Substitutions in a minibinder modelled against an IrrE N-terminal-like domain

The starting design was a 65-residue helical minibinder, placed with its second and third helices against an IrrE N-terminal-like domain-containing protein from Acidobacteriota. All structures and binding outcomes below were computed, not measured.

Target sequence: MFSDPLVTKLADFVRSVGIGVEACSIDWKSRFPGLDIRQGAVLVDESRLLHPGNILHEAGHIAVHDPVRRCEPKFSPTKGEEMSALAWSYAAAMHLGLGAELVFYPGSFTGWATALVENFVEGRYLGVPLLQRYGMAVEPRLAAERGVQPFPHMLRWVR

Starting binder sequence: MKTREELIEIIEKLIEKLKARGEKDSADMTSGFYEAAKEVENDDMLSDLYKLIQSIPELKKLLEE

Backbone model:
Amino acid sequence: MFSDPLVTKLADFVRSVGIGVEACSIDWKSRFPGLDIRQGAVLVDESRLLHPGNILHEAGHIAVHDPVRRCEPKFSPTKGEEMSALAWSYAAAMHLGLGAELVFYPGSFTGWATALVENFVEGRYLGVPLLQRYGMAVEPRLAAERGVQPFPHMLRWVR
Amino acid sequence: MKTREELIEIIEKLIEKLKARGEKDSADMTSGFYEAAKEVENDDMLSDLYKLIQSIPELKKLLEE
């Protein structure tokens, strides 16, 4: 159980698409403060969580990861998966009616956050190529041709 | 309008410059978007990456060198 309504909202969404979210203590070096991935689930230590939007980023990694290897003990995403998880997290924020700065917060992505927000607002949805390859989304310039709603609408949330 | 081949050459050269300068984080970010963009038959994705690069002043300067 989480005390922050925003954390609860994000966790509930992630669970709603079939990805586990587990509250626990994280006292090891983790992927982000208060967050890690274990066997296809997002681990959350709310007391150490600095940026709640990273729940969506970690869920995005699980969502785009190879389903055969998703539950392996060690999580080691490819560069393409990292970029696709970035796009996934944006789509989740939009679906929830939240702002892009939730997932592209100041200082995130090695200082590229402002450029990412600007480009996503302008409809340049970087990182979408793997989502598209996996049938999870279609970028706007192709969506009408394929008769589907365009990204950031998701055709499916999990690979 | 730049062709797919021109964009590939430009972006690969930028990645090489970033690596040579020890800019590991920017090289990793650029190469990640680049490899993802190359996986689809849609030149617009490479054009979008090029526009992102131009929106980051430090990267734009390297394109001009």
């Amino acid at each position: 159980m989480f005390s922050d309504p925003l954390v609860t909202k994000l966790a509930d969404f992630v669970r709603s698409v079939g990805i586990g979210v587990e509250a626990c203590s994280i006292d090891w070096k983790s992927r982000f403060p208060g967050l890690d991935i274990r066997q296809g689930a997002v681990l959350v230590d709310e007391s150490r969580l600095l940026h709640p939007g990273n729940i969506l980023h970690e869920a995005g990694h699980i969502a785009v990861h190879d389903p055969v290897r998703r539950c392996e003990p060690k999580f080691s995403p490819t560069k393409g998966e990292e970029m696709s998880a970035l796009a996934w997290s944006y789509a989740a924020a939009m679906h929830l009616g939240l702002g892009a700065e939730l997932v592209f917060y100041p200082g995130s992505f090695t200082g590229w956050a402002t450029a990412l927000v600007e480009n996503f607002v302008e409809g340049r949805y970087l990182g979408v190529p793997l989502l598209q390859r996996y049938g999870m989304a279609v970028e706007p310039r192709l969506a009408a041709e394929r008769g589907v709603q365009p990204f950031p609408h998701m055709l499916r949330w999990v690979r | 309008m730049k062709t797919r081949e021109e964009l590939i050459e430009i972006i690969e050269k930028l990645i090489e410059k970033l690596k040579a300068r020890g800019e590991k984080d920017s090289a990793d970010m650029t190469s990640g978007f680049y490899e993802a963009a190359k996986e689809v038959e849609n030149d617009d994705m490479l054009s979008d990456l090029y526009k992102l690069i131009q929106s980051i002043p430090e990267l734009k300067k390297l394109l001009e060198e």

Binder residues M29, F33, L52, I56 and L59 gathered around the target's W112, with F33 also reaching M83, L86, L116, L126 and G127. Further along, binder A36, V40 and M45 lay against target P129. Among the polar contacts, binder E39 formed a salt bridge with target R133, binder D44 and D48 both paired with target R141, and binder S55 hydrogen-bonded to target N119.

Every substitution was made in the binder. Each design was compared with the parent sequence, the best one up to that point, and its substitutions were carried forward only if it became the new parent.

Design 1. Predicted binding by the F33E variant trailed that of the parent sequence by a wide margin. F33, on helix 2, had occupied a largely nonpolar patch formed by target M83, L86, W112, L116, L126 and G127. With glutamate there, the binder could not be placed reliably. Burying a carboxylate without a partner is costly, and that cost, added to the loss of the ring, probably explained the result.

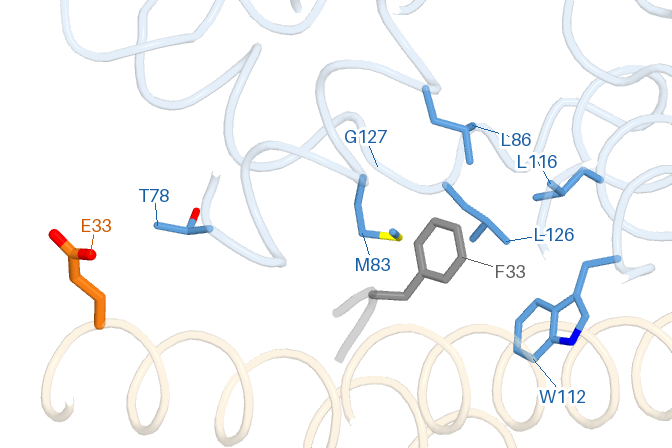
F33E, overlaid on the earlier pose, with the old side chain in gray, the new one in orange and target residues including M83, L86, W112 and L126 in blue. Dashes in these pictures mark polar contacts in a single prediction; some don't hold up in repeat predictions, and the text doesn't count them.

Design 2. When D25S/F33R was put into the binder, predicted affinity fell sharply, and again no dependable binding mode emerged. D25, on helix 2, had rested against target T110, and its share of the loss could not be separated. Taken with design 1, however, the result suggested that the patch around binder position 33 accommodated neither sign of charge.

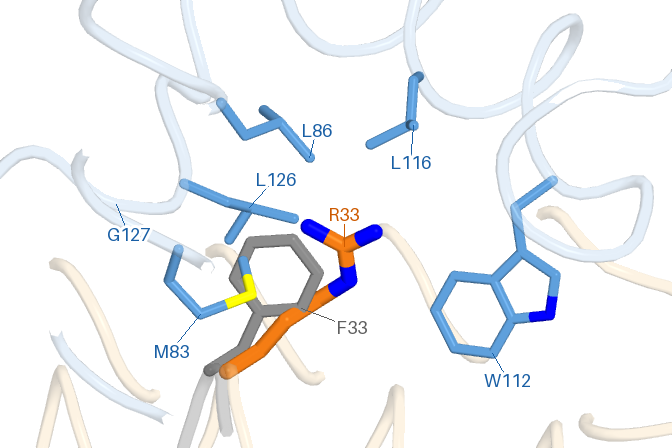
F33R shown with target M83, L86, W112, L116, L126 and G127.

Design 3. After I56N, modelled binding was reduced. I56, in the loop following helix 3, had packed against target W112 and A115, whereas asparagine made no lasting contact. Binder S31 also lost its hydrogen bond to target K79, and binder F33 its contact with G127. A polar amide was probably a poor replacement for a branched hydrocarbon beside the tryptophan ring.

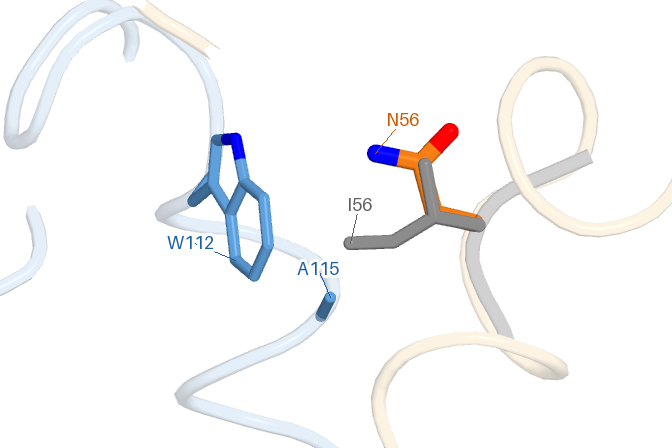
I56N beside target W112 and A115.

Design 4. The change V40P/L49M left the binder's predicted hold on the target neither tighter nor looser. Proline in the loop after helix 2 gave up the valine's contact with target P129, while methionine on helix 3 only grazed target L126, as leucine had. Polar links to target K79, R133 and E139 disappeared, and binder K51 approached the like-charged target R124. The contacts did not explain why these changes cost so little.

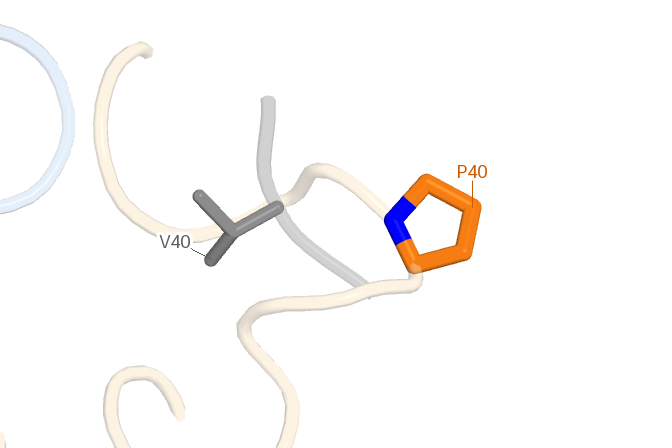
V40P, with the old binder overlaid on the new pose and no target residue near enough to be drawn.

Design 5. Computed binding by the D44H variant resembled that of the parent sequence. D44, on helix 3, had formed a salt bridge with target R141 but also lay near the negatively charged target E139. Histidine still packed against R141 and had neither charge interaction. Losing an attraction and a repulsion together may have roughly balanced.

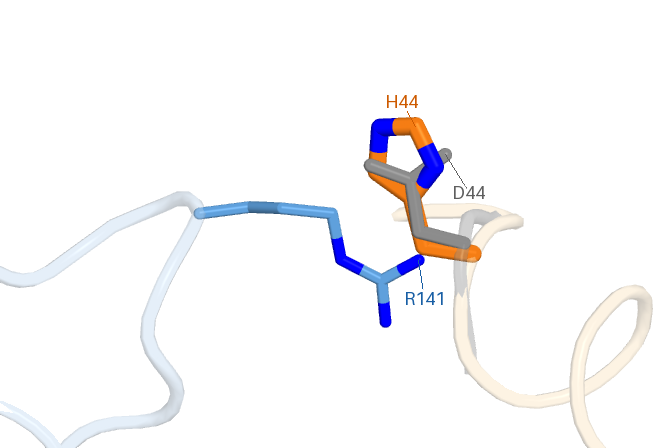
D44H next to target R141.

Design 6. With D28H/N42L/S55D in the binder, predicted affinity fell. Position 28, on helix 2, remained at the fringe of target K79. In the loop, L42 lost the asparagine's hydrogen bond to target E139 and only brushed P129 and Q132. On helix 3, D55 kept the hydrogen bond to target N119 and gained a salt bridge with R124, but brought its charge close to target E118. That repulsion or the lost hydrogen bond may have outweighed the gain, although no substitution was isolated.

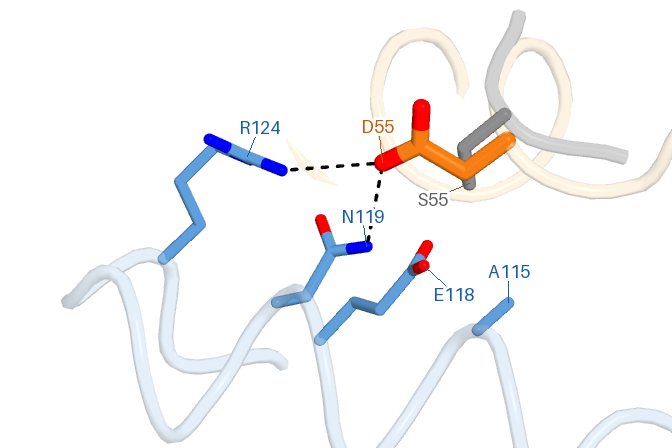
S55D among target A115, E118, N119 and R124.

Design 7. Following E39D, modelled binding was essentially unchanged. The shorter acid on helix 2 kept the salt bridge with target R133 but no longer packed against L130. The extra reach of glutamate therefore appeared dispensable while the charge pair remained.

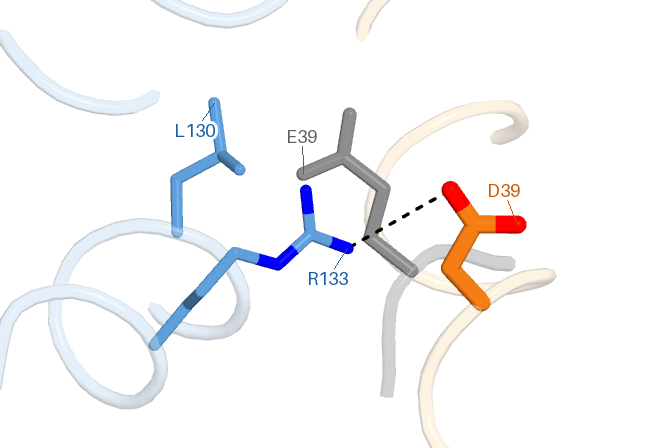
E39D with target L130 and R133.

Design 8. The substitution L52F tightened the predicted hold on the target, and this design became the parent sequence. On helix 3, phenylalanine retained the leucine's contacts with target W112, A115, N119 and L126 and added L116. The surrounding packing shifted: binder S26 met W112, M29 met T110 and L49 met L126, while binder F33 left W112, D25 left T110 and S31 lost its bond to K79. The larger ring probably filled this mostly nonpolar site more completely.

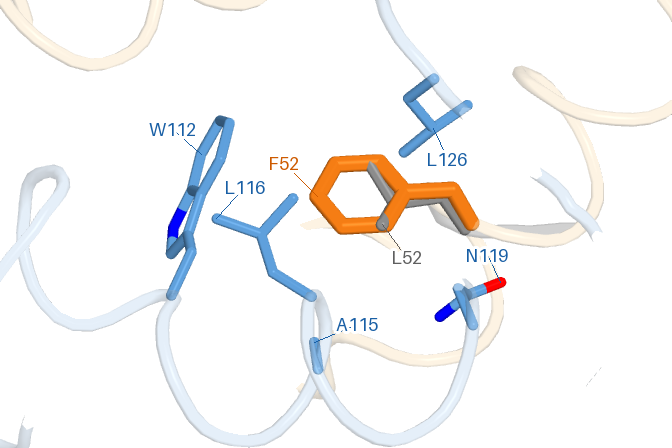
L52F against target W112, A115, L116, N119 and L126.

Design 9. Predicted binding by the F33M/K51W/L59I variant fell far short of that of the new parent sequence. M33 still touched target M83 and L126 but lost L86 and G127. W51 on helix 3 and I59 on helix 4 kept their predecessors' partners, target R124 and W112 respectively, while binder L49 lost L126. Reduced filling at position 33 was a plausible cause, consistent with designs 1 and 2, but the other substitutions could have contributed.

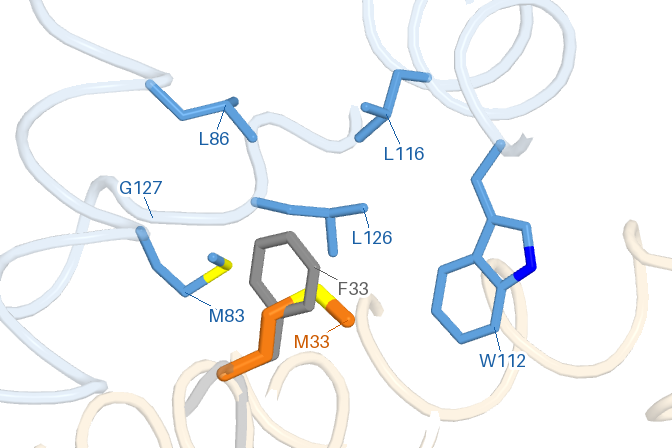
F33M with target M83, L86, W112, L116, L126 and G127.

Design 10. When L49F/K51A was introduced into helix 3, computed affinity dropped steeply. F49 only skimmed target L126, where leucine had packed, and A51 lost the lysine's contact with target R124. Helix 2 also shed contacts with target W112, G127 and P129. The bulkier ring may have disturbed the seating of the helices, or the long lysine side chain may have supplied useful packing despite facing a like charge.

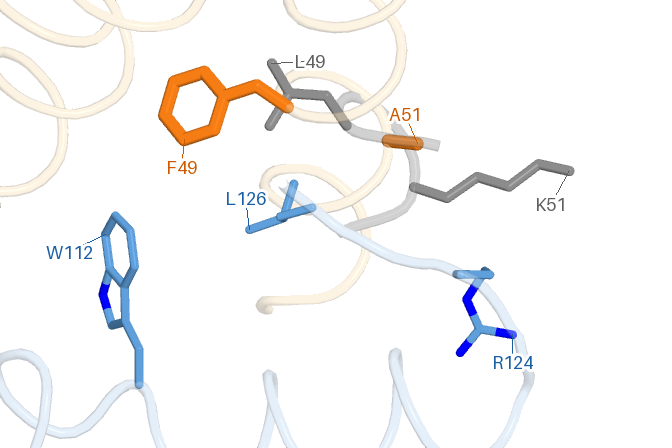
K51A and L49F near target W112, R124 and L126.

Design 11. After G32S/V40S/F52L, modelled binding was greatly reduced. S32, on helix 2, pressed against target K79 and M83, which glycine had hardly reached, and S40 kept the loop's contact with P129. The restored L52 lost target A115 and L116, and much of the packing shift seen in design 8 was reversed. Giving up the ring probably accounted for part of the loss, and crowding at position 32 may have added to it.

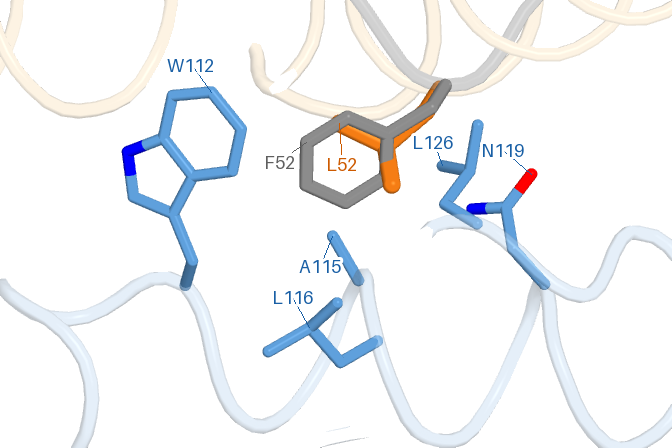
F52L with target W112, A115, L116, N119 and L126.

Design 12. The change E39R/I56L loosened the predicted hold on the target. R39 replaced the salt bridge to target R133 with a pairing of two positive charges. L56 retained the contacts with target W112 and A115, although binder S26 lost W112 and binder L49 lost L126. Since aspartate had been tolerated at position 39, charge reversal was the likelier cause, but an effect of the leucine's shape was not excluded.

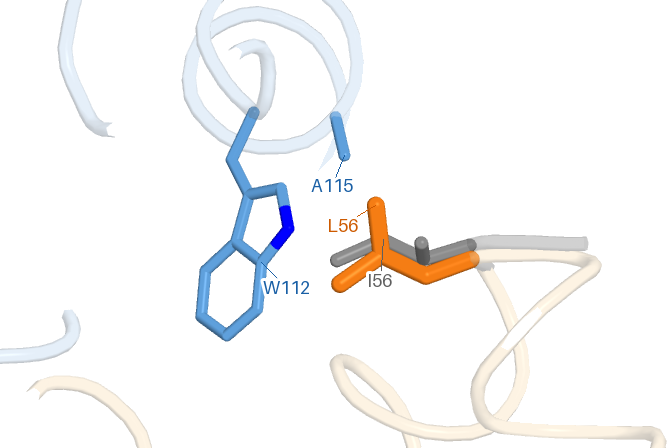
I56L beside target W112 and A115.

Design 13. Predicted binding by the S26E/M45Q variant surpassed that of the parent sequence, which it then replaced. E26, on helix 2, packed against target W112 as serine had. Q45, on helix 3, stayed against target P129 and turned the methionine's simple contact with E139 into a hydrogen bond. Binder E41 gained a hydrogen bond to target Q132 and binder E35 reached K79, while contacts with L86, G127 and, from binder A36, P129 were lost. An amide plausibly suited the acidic E139 better than methionine did, although credit belonged to the pair of substitutions.

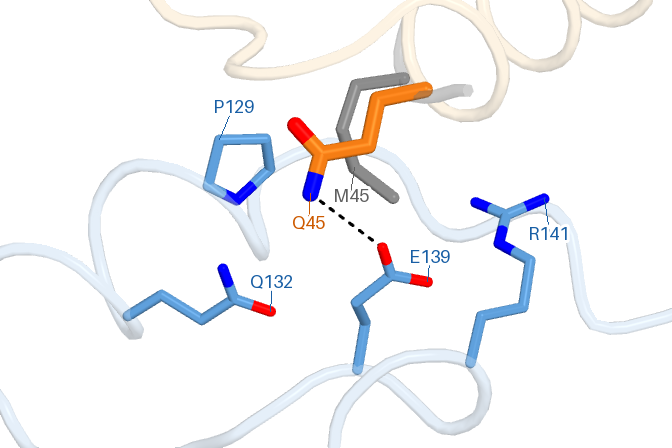
M45Q among target P129, Q132, E139 and R141.

Design 14. With E26R/L49I in the binder, computed affinity held about level. R26 kept the contact with target W112, packed against T110 and hydrogen-bonded to its backbone. I49, like the leucine in this parent, lay at the margin of target L126. Helix 2 and the following loop gained contacts with target G80 and P129, but binder Q45 lost its bond to E139. These changes may have offset one another, and position 26 appeared to accept either charge.

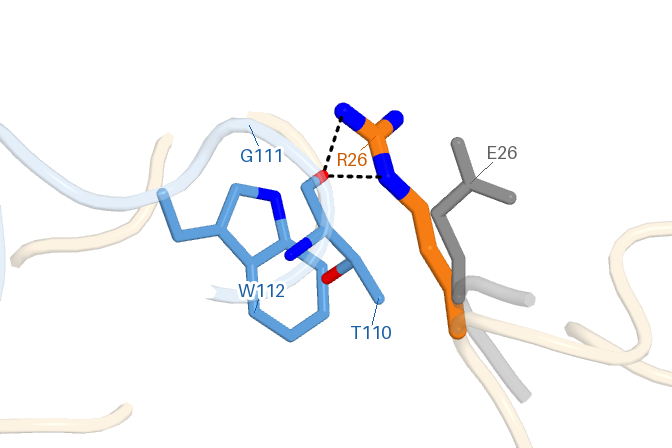
E26R beside target T110, G111 and W112.

Design 15. Following A36V/V40A/F52L, modelled binding improved, and this design became the parent sequence. A36, on helix 2, had scarcely reached target L126, whereas valine packed against M83, L126, P129 and L130. Position 40 remained peripheral to P129. L52 kept target N119 and L126 but gave up the ring's contacts with F109, A115, L116 and F120. Binder E41 also gained a salt bridge with target R146. Because leucine at position 52 had been the less favored residue in designs 8 and 11, the gain probably came from valine filling a nonpolar gap, though this was not tested alone.

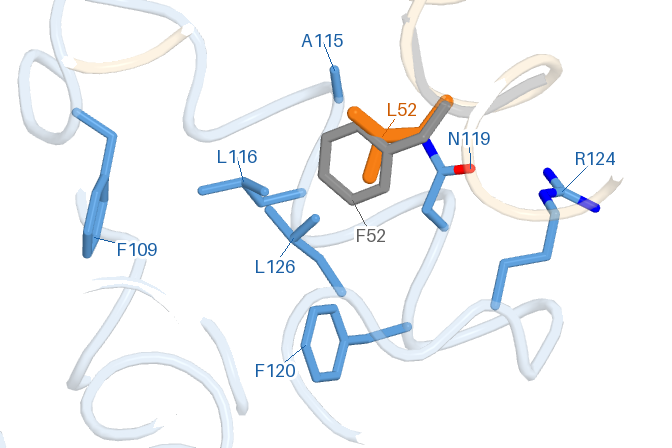
F52L with target F109, A115, L116, N119, F120, R124 and L126.

Design 16. The substitution S55L made the predicted hold on the target looser. Leucine could not preserve the serine's hydrogen bond to target N119 and lay against E118 instead. Binder L52 gained contacts with target A115 and L116, but binder V36 lost P129. This polar edge of the site apparently suited a small hydrogen-bonding residue better than a larger nonpolar one.

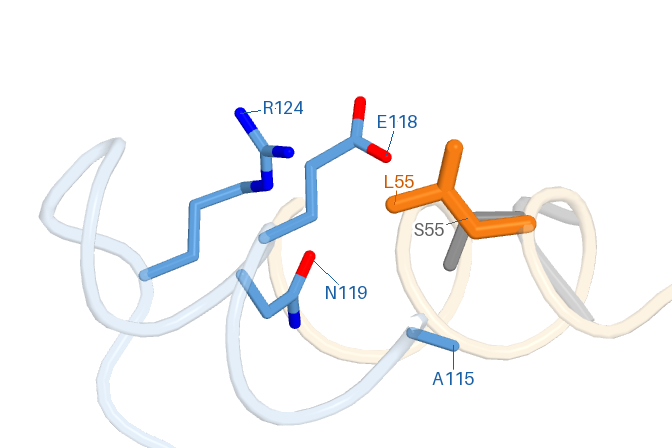
S55L among target A115, E118, N119 and R124.

Design 15 was the best overall, with a confidently modelled interface and predicted binding far better than that of the starting design. It differed from the start by S26E/A36V/V40A/M45Q, position 52 having returned to leucine.

Final binder sequence: MKTREELIEIIEKLIEKLKARGEKDEADMTSGFYEVAKEAENDDQLSDLYKLIQSIPELKKLLEE

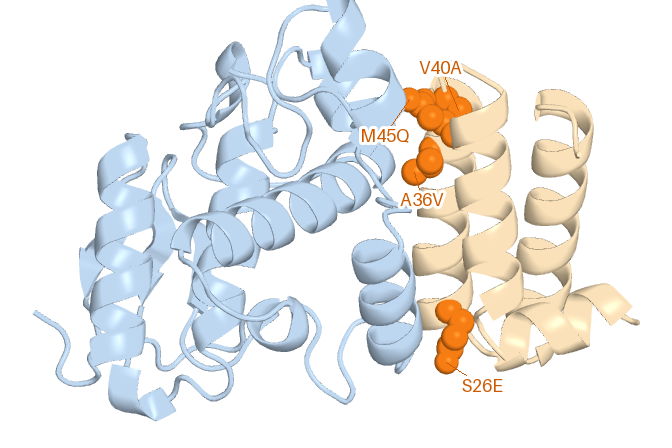
The whole final complex, with the target in pale blue, the binder in pale orange and the side chains that differ from the start as orange spheres.

For this target, the predictions favored a nonpolar center covering M83, W112, L126 and P129. In the binder, this meant phenylalanine at position 33, a hydrophobic residue such as isoleucine at 56 and, probably, valine at 36. Position 52 was nonpolar throughout: phenylalanine was preferred when tested alone, but leucine served in the design carrying V36. Around this center, the favored designs had an acid at binder position 39 facing target R133, serine at 55 bonding to target N119 and glutamine at 45 facing target E139. Binder positions 26, 40 and 44 appeared more permissive. The predictions argued against charge at position 33, asparagine at 56 and leucine at 55. Less certainly, because these came with other substitutions, they also disfavored methionine at 33, a positive charge at 39, an acid at 55 and an aromatic ring at 49 combined with a shortened side chain at 51.